# Mutating a minibinder against a Snodgrassella alvi protein

The target is a ParB/Sulfiredoxin domain-containing protein from Snodgrassella alvi.

Target sequence: MNLYQYAPNGLTWIDPWGLTTEKLNPNEILVNPKDVNFSQKTINSAFDTPEGKRNIQSVVNDVRKGNVRVTDFPAIRVVDVKGQLVVRDGNSRLAIARNAKAKQIKIVIETNINELKDFKRRLWRNNMPNTGTSKVPTCK

Starting binder sequence: QPPRPLTRRERRRLRRALRARRRARARAGRPFKILDAVEAFLREELGWTNEEQTKDQADEVLERYGDALLAGLNQ

Predicted structure:
């Protein structure tokens, strides 16, 4: 048992390999944004933050400057389709991560079978393969 | 009636129907949606009448053939 990975009382420990330690809720994992496909071809230019709606490019710029960390975003929800992770919820967050060239983003993998069936049907409704697209969406 | 694979003849008819529907939607200035087109094919060409069975069959068709159908339409 590794008592230092998630200390319940907020203790911080030093990663012995020099890697950044991220605090994760249960079922959250870190992945490279390049390994997750989008489920949309477009995204909204307005992005919701705790401070209100912001232009998505402005948020990308803040991430690039180090003012915002992508790993501070709520975890995106993904599904595993034939070995490919595809966004179920969080296409804008993933687009920000991709455009800012972030190396890590938090995800939660959805495993409910009914959600997978509904997800696949939504993709077909948009003429998209169930494995999604690696192309970063454009703003509309 | 449980979902089933399409026969080779039904698959050929489906491909033709999808191409025709896409052309008709383009002439009308309307979006083409492959899921709607498959459901319409099942109802109009194959005579499916039960709504839930038709949706389940459309899901099966797209699971088996959807990638190839989209690729053929994007040529």

All structures and outcomes described here are computed predictions, not measurements.

## Design 1

Problem: What happens when the binder changes L to M at position 35, E to H at 39, E to V at 63 and G to A at 66? L35 rests against the target's R121, W124 and R125. E39 and E63 form salt bridges with its R121 and K120, while G66 grazes its W124.

Solution: The set is predicted to be very damaging, and the starting binder remains the parent sequence. No reliable complex emerges. Removing acids that pair with the target may contribute, but the mutations cannot be judged separately.

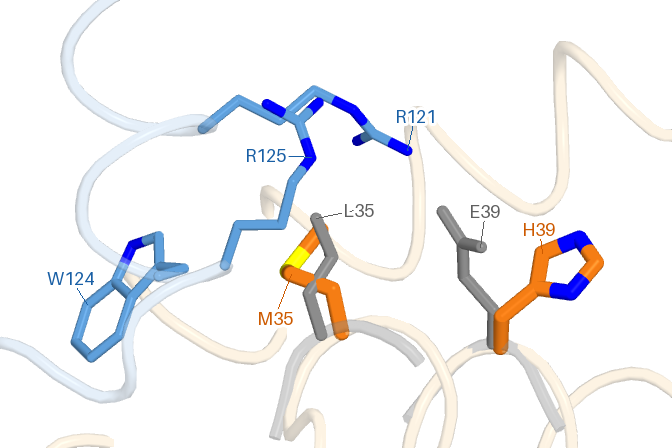
L to M at 35 and E to H at 39, overlaid on the parent's pose near target R121, W124 and R125, with old side chains gray, new ones orange and target residues blue. Only one of the repeated predictions is pictured each time, with dashes for its possible hydrogen bonds; the discussion ignores those that don't recur across predictions.

## Design 2

Problem: How does the binder respond to I to T at position 34, E to K at 39, K to E at 55 and L to R at 70? I34 touches the target's W124 and N127, E39 and K55 meet its R121, and L70 lies against its W124, N127, M128 and P129.

Solution: Binding is predicted to weaken sharply, so none is kept. The binder's placement becomes uncertain. Making hydrophobic contacts polar and reversing charges could both be costly.

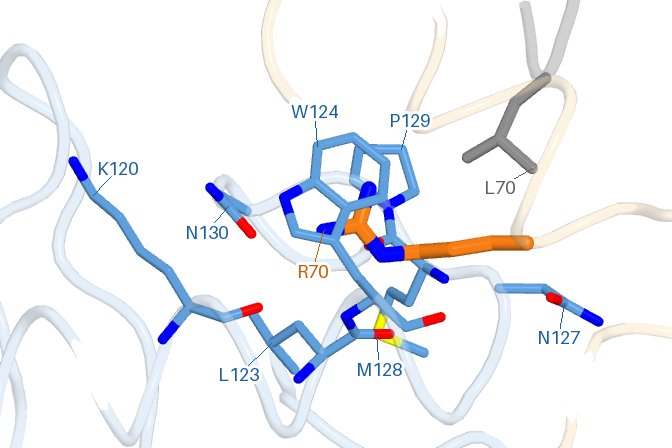
L to R at 70, overlaid on the parent's pose near target W124, N127, M128 and P129.

## Design 3

Problem: What does G to A at position 66 do alone? This glycine, in the binder's third helix, only brushes the target's W124.

Solution: In this parent sequence, the mutation is predicted to be severely damaging and is dropped. No dependable pose is found, and the glycine's marginal contact does not explain why.

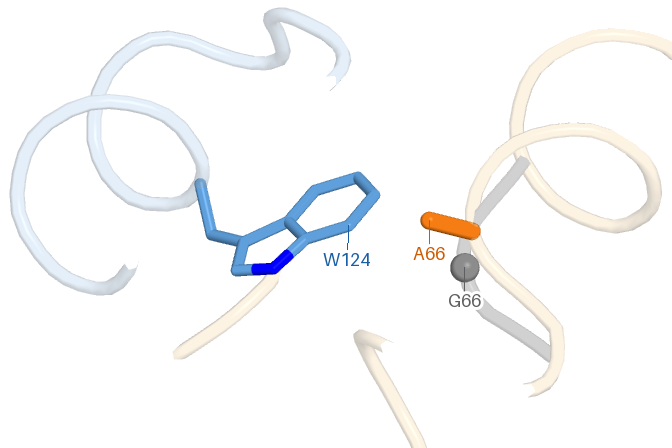
G to A at 66, overlaid on the parent's pose beside target W124.

## Design 4

Problem: What follows from D to T at position 59? The binder's D59, also in the third helix, forms a salt bridge with the target's R121.

Solution: Predicted binding weakens, and D59 stays. The complex is too uncertain to read new contacts from, but neutral threonine cannot supply the charge that pairs with arginine, a likely cause.

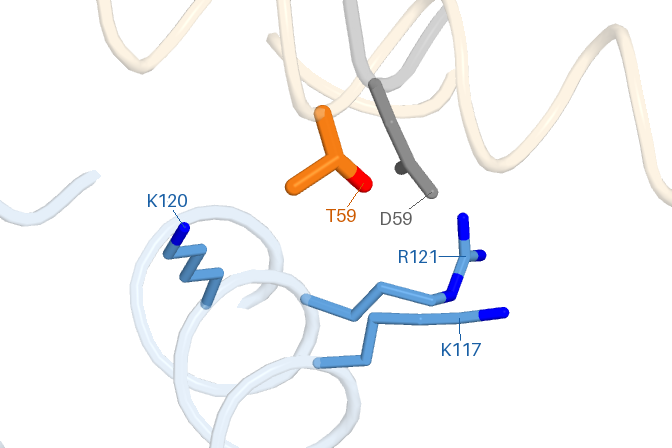
D to T at 59, with target K117, K120 and R121.

## Design 5

Problem: What about K to F at position 33, I to P at 34, D to T at 59 and G to A at 66 together? K33 skims the target's R125 and N127, and I34 meets its W124 and N127. D59 pairs with its R121, and G66 grazes its W124.

Solution: This combination is predicted to be highly damaging and is discarded. It yields no trustworthy pose. The mutations at 59 and 66 each hurt this parent alone, and proline also removes a backbone hydrogen bond donor.

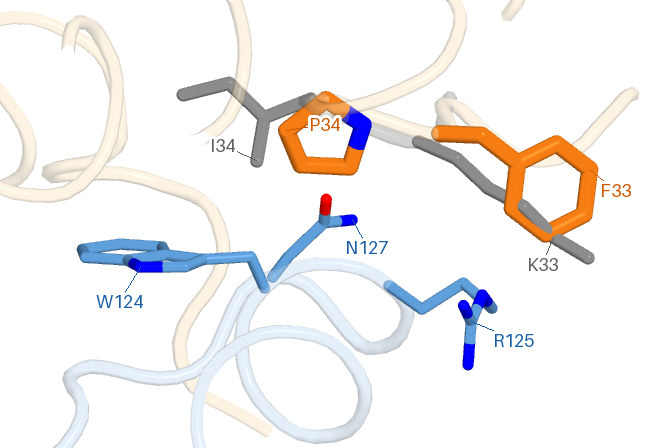
I to P at 34 and K to F at 33, overlaid on the parent's pose near target W124, R125 and N127.

## Design 6

Problem: What is the effect of K to H at position 33? K33 sits in the loop before the binder's second helix, in faint contact with the target's R125 and N127.

Solution: The mutation is predicted to be advantageous and joins the parent sequence. H33 settles against the target's R125 and hydrogen bonds to its backbone. A compact, mostly neutral ring probably suits an arginine neighbor better than a flexible, positive lysine.

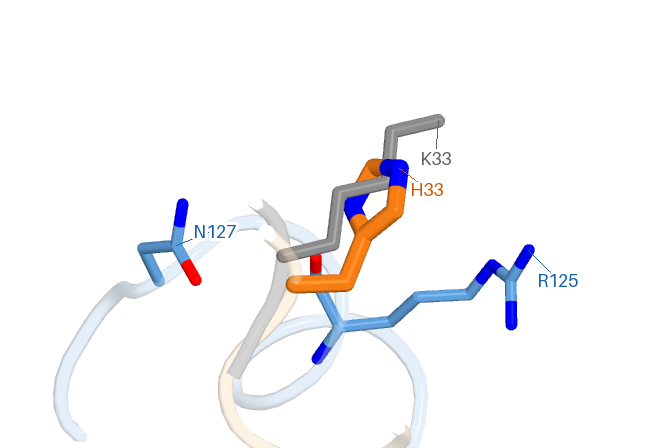
K to H at 33, with target R125 and N127.

## Design 7

Problem: With H33 in the binder, what does G to A at position 66 do? The glycine has only a glancing contact with the target's W124.

Solution: This time it is predicted to strengthen binding, and A66 is carried forward. The alanine only brushes the target's W124 and N130, but its neighbors adjust. The binder's D59 now leans on W124, E63 leans on K120, and the L62 backbone hydrogen bonds to N130. Meanwhile, E63 loses a salt bridge with the target's K82, and L70 leaves W124.

Alanine may help seat the helix, though evidently not in every background: the same mutation was damaging before H33 arrived.

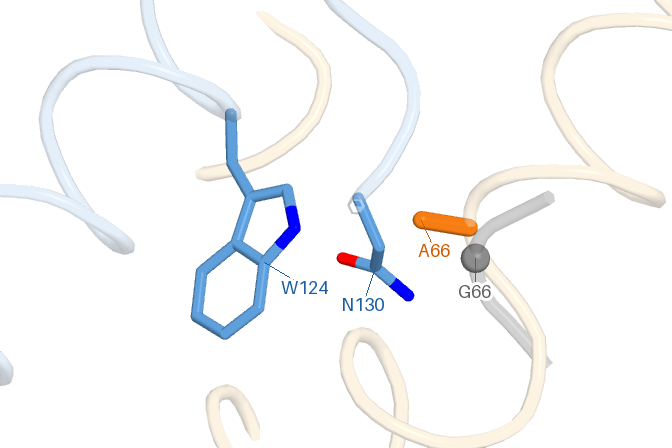
G to A at 66, with target W124 and N130.

## Design 8

Problem: How does F to T at position 32 fare? The binder's F32, a loop residue, hydrogen bonds through its backbone to the target's N127.

Solution: A large loss of binding is predicted, so F32 remains. No convincing complex forms. Threonine has the same backbone groups, so that bond alone does not explain the result; the ring may help shape the loop.

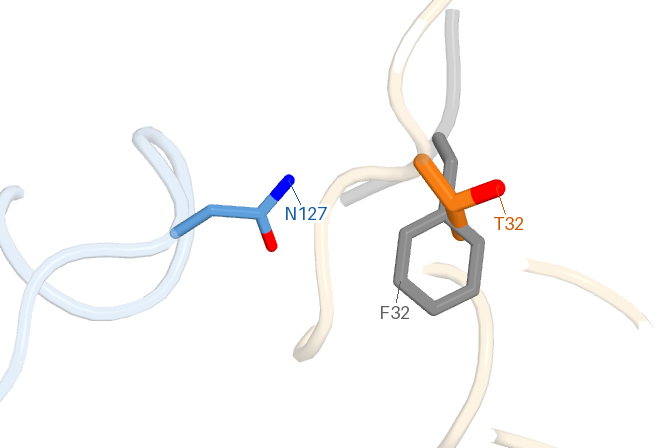
F to T at 32, with target N127.

## Design 9

Problem: What comes of H to E at position 33? The binder's H33 lies against the target's R125 and bonds to its backbone.

Solution: Glutamate is predicted to be strongly damaging and is not kept. The pose becomes unreliable. An acid beside arginine looks attractive, but histidine's shape and ability to donate a hydrogen bond may matter more.

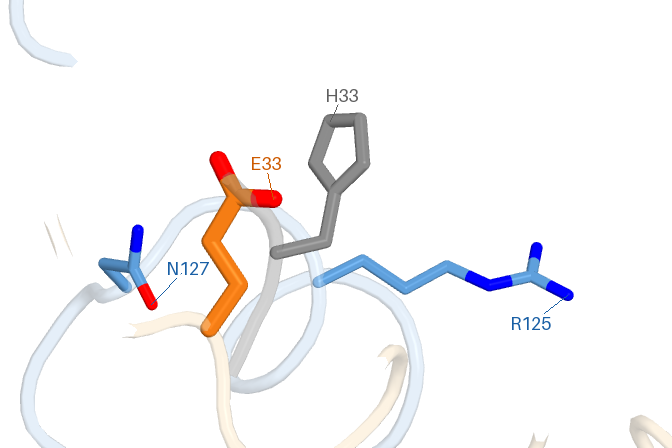
H to E at 33, with target R125 and N127.

## Design 10

Problem: What does L to R at position 62 change? The binder's L62 presses against the target's W124, and its backbone bonds to N130.

Solution: Binding is predicted to weaken greatly, leaving the parent sequence unchanged. The binder has no clear placement. Arginine probably fits poorly because it replaces a hydrophobic contact with positive charge near an already basic target helix.

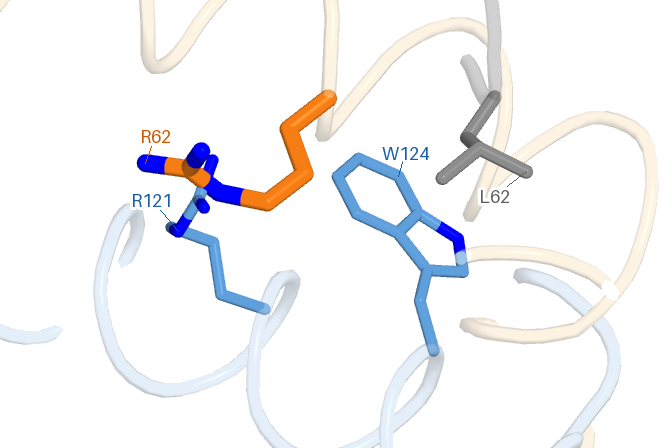
L to R at 62, overlaid on the parent's pose near target R121 and W124.

## Design 11

Problem: How does K to E at position 55 play out alone? The binder's K55 runs alongside the target's R121.

Solution: The reversal is predicted to be very damaging, and K55 stays. No credible pose results, although simple charge matching would favor an acid. Lysine's long hydrocarbon stem may provide useful packing, or another acid may crowd the binder's D56 and D59.

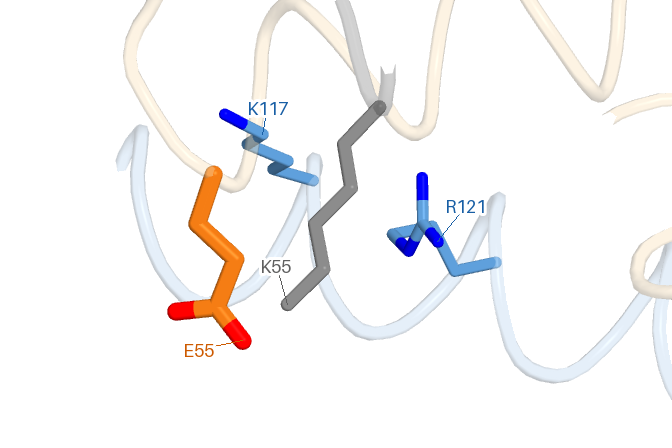
K to E at 55, overlaid on the parent's pose near target K117 and R121.

## Design 12

Problem: What happens with L to Y at position 70? The binder's L70 nestles against the target loop at N127, M128 and P129.

Solution: Tyrosine is predicted to weaken binding substantially and is set aside. It hydrogen bonds to the N127 backbone and touches N127 and P129, but loses M128, and the pose shifts. The binder's H33 and K55 lose their packing against the target's R125 and R121, and D56 loses its salt bridge with K117. The larger ring seems to gain a local bond at the expense of the wider fit.

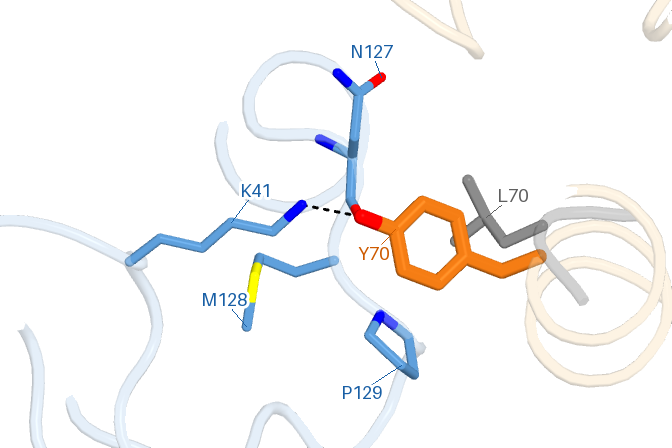
L to Y at 70, with target K41, N127, M128 and P129.

## Design 13

Problem: What results from I to K at position 34? The binder's I34, in the second helix, contacts the target's W124 and bonds through its backbone to N127.

Solution: The mutation is predicted to be severely damaging, so I34 is retained. The modelled complex is unreliable. A charged side chain is probably a poor substitute for a hydrophobic one beside this tryptophan.

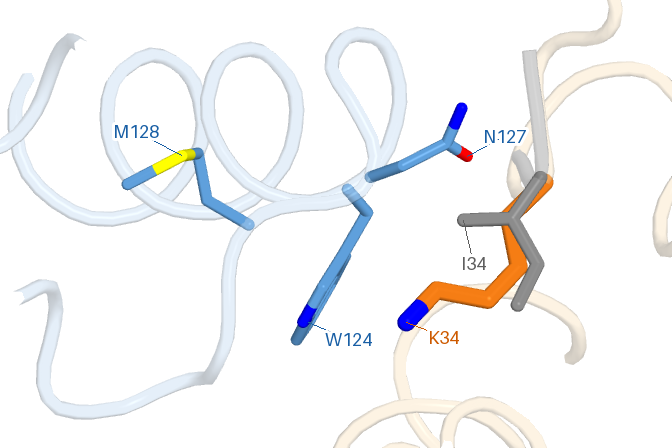
I to K at 34, with target W124, N127 and M128.

## Design 14

Problem: What does H to W at position 33 do? The binder's histidine provides packing and a hydrogen bond at the target's R125.

Solution: Predicted binding weakens steeply, and H33 stays. No well-defined pose appears. Tryptophan is also aromatic and can donate a hydrogen bond, so its bulk or geometry is the likely obstacle.

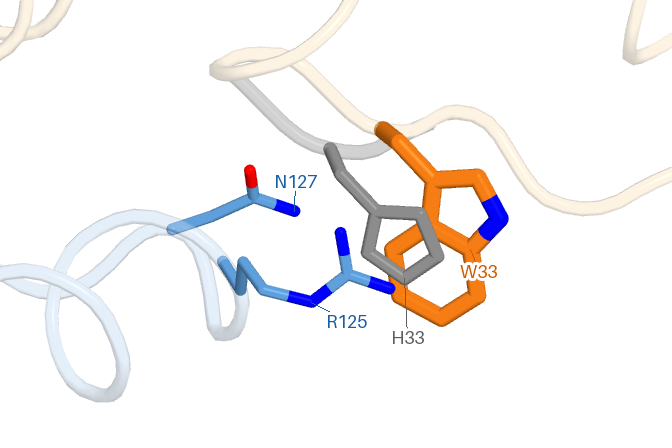
H to W at 33, overlaid on the parent's pose near target R125 and N127.

## Design 15

Problem: What is the joint effect of R to Y at position 21, I to L at 34, L to F at 35 and W to Y at 48? The binder's R21 and W48 make no consistent target contact. I34 meets the target's W124 and N127, and L35 lies against its R121, W124 and R125.

Solution: The set is predicted to be advantageous, and all four mutations enter the parent sequence. L34 keeps the N127 bond and gains a backbone-to-backbone hydrogen bond with W124. F35 keeps leucine's partners, while Y21 and Y48 still lack lasting contacts.

Elsewhere, the binder's F32 settles against N127 and D56 pairs with R121, while E39 loses its R121 salt bridge and E63 its packing against K120. Phenylalanine may suit a surface of arginines and tryptophan, but no single mutation can take the credit.

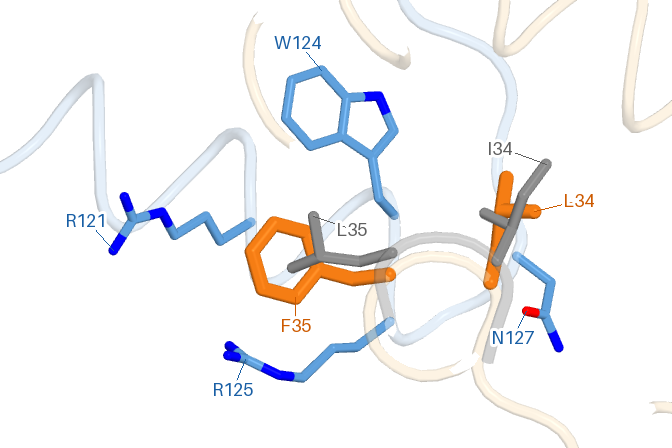
L to F at 35 and I to L at 34, with target R121, W124, R125 and N127.

## Design 16

Problem: How do F to L at position 35, D to E at 59, L to Y at 62 and E to D at 63 act together? F35 covers the target's R121, W124 and R125. D59 pairs with its R121 and touches its W124, L62 meets its W124 and N130, and E63 bonds to its K120 and N130.

Solution: They are predicted to be highly damaging, and none is adopted. L35 merely grazes W124, and E59 keeps W124 but loses R121. Y62 adds a hydrogen bond to the M128 backbone, and D63 preserves glutamate's bonds. The binder's F32, L34 and K55 also lose contacts. Loosening around the target's R121 plausibly outweighs the new bond, though the cause is not isolated.

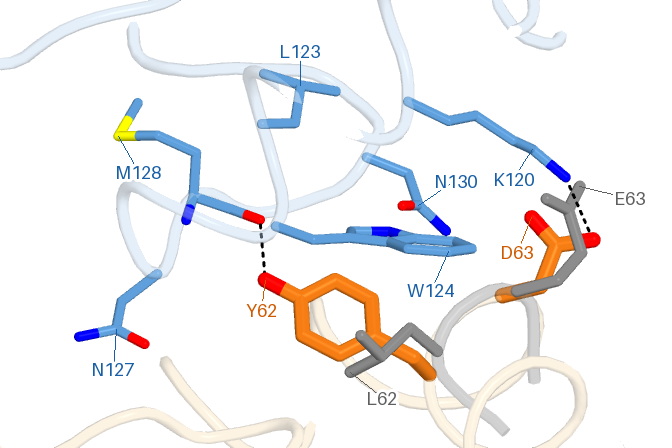
L to Y at 62 and E to D at 63, with target K120, W124, M128 and N130.

## Design 17

Problem: What about D to M at position 59? The binder's D59 rests against the target's R121 and W124, forming a salt bridge with the arginine.

Solution: Methionine is predicted to weaken binding, so D59 remains. M59 reaches across K117, K120, R121 and W124 but cannot form the salt bridge. The binder's K55 also loses its packing against R121, and D56 its salt bridge there. As with threonine, the missing charge is a likely cause, and broader packing does not compensate.

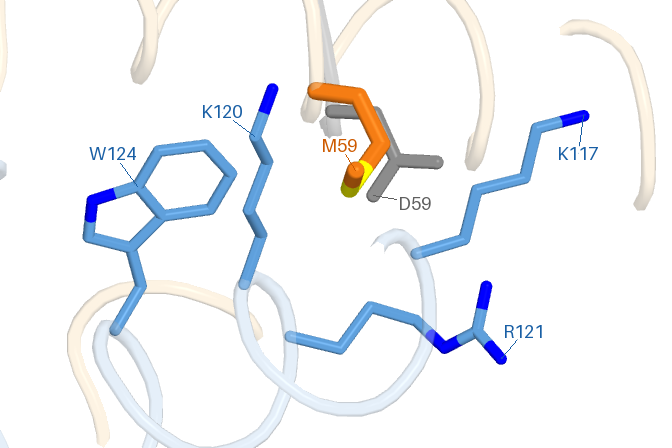
D to M at 59, with target K117, K120, R121 and W124.

## Design 18

Problem: How does the binder take L to W at position 34? The L34 backbone hydrogen bonds to the target's W124 and N127.

Solution: This mutation is predicted to be very damaging and is left out. The binder's position cannot be assigned reliably. Tryptophan may be too bulky for a site where the backbones approach so closely.

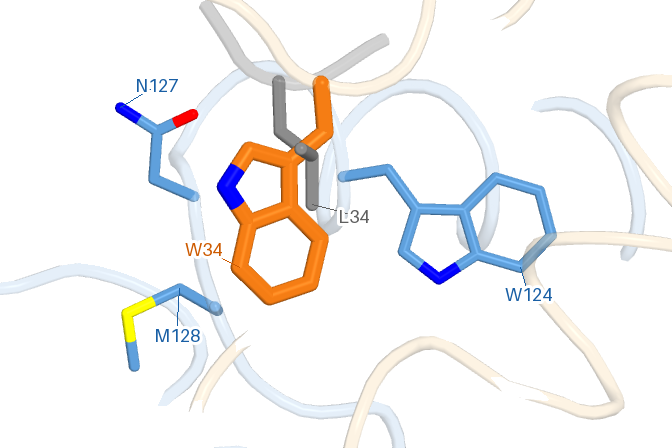
L to W at 34, with target W124, N127 and M128.

## Design 19

Problem: What follows from E to F at position 63? The binder's E63 forms a salt bridge with the target's K120 and a backbone hydrogen bond to its N130.

Solution: Binding is predicted to weaken, and E63 is kept. F63 retains the N130 bond and touches the target's K82 and W124, but the K120 salt bridge is gone. Charge pairing appears more valuable here than the added packing.

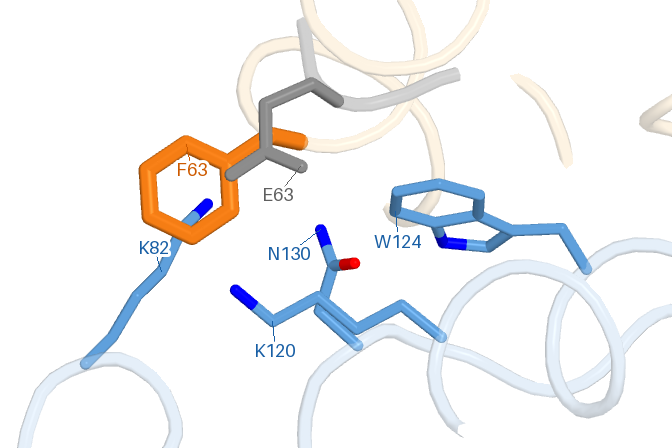
E to F at 63, with target K82, K120, W124 and N130.

## What this target wants from a binder

Design 15 is the best overall, with predicted binding far stronger than at the start and a confidently modelled interface. It carries Y21, H33, L34, F35, Y48 and A66.

Final binder sequence: QPPRPLTRRERRRLRRALRAYRRARARAGRPFHLFDAVEAFLREELGYTNEEQTKDQADEVLERYADALLAGLNQ

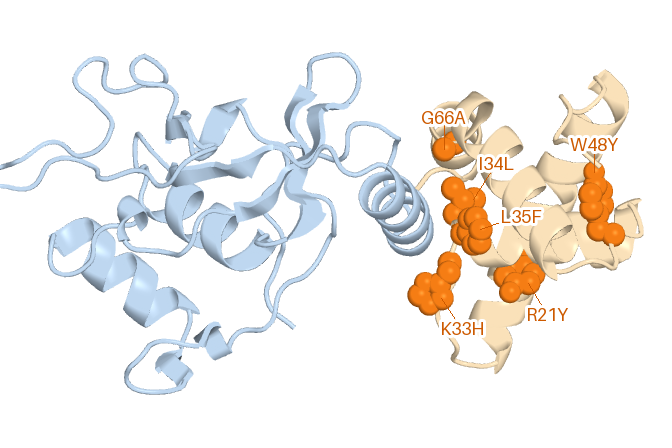
The final complex, with the target pale blue, the binder pale orange and side chains that differ from the start as orange spheres.

The predictions favor a binder that grips the target's helix at K117, K120, R121, W124 and R125, along with the loop from N127 to N130. Hydrophobic side chains cover the area around W124 and that loop: F35, L62 and L70 in the best design, with isoleucine or leucine at binder position 34. F32 and H33 meet the target's N127 and R125, and histidine is the best residue tried at 33. Alanine is favored at 66, but only in the background containing H33.

Acids on the binder match the target's positive charges: D36 with R125, D56 with K117 and R121, D59 with R121, and E63 with K120. The predictions favor keeping the acids at 59 and 63, while D36 and D56 were never mutated.

They disfavor acids at 33 and 55, even though K55 sits near the target's like-charged R125. They also disfavor threonine at 32, positive charge at 34 or 62, tryptophan at 33 or 34, and tyrosine at 70. On this surface, the modelled interface does best when side chains fit closely and leave the central salt bridges intact.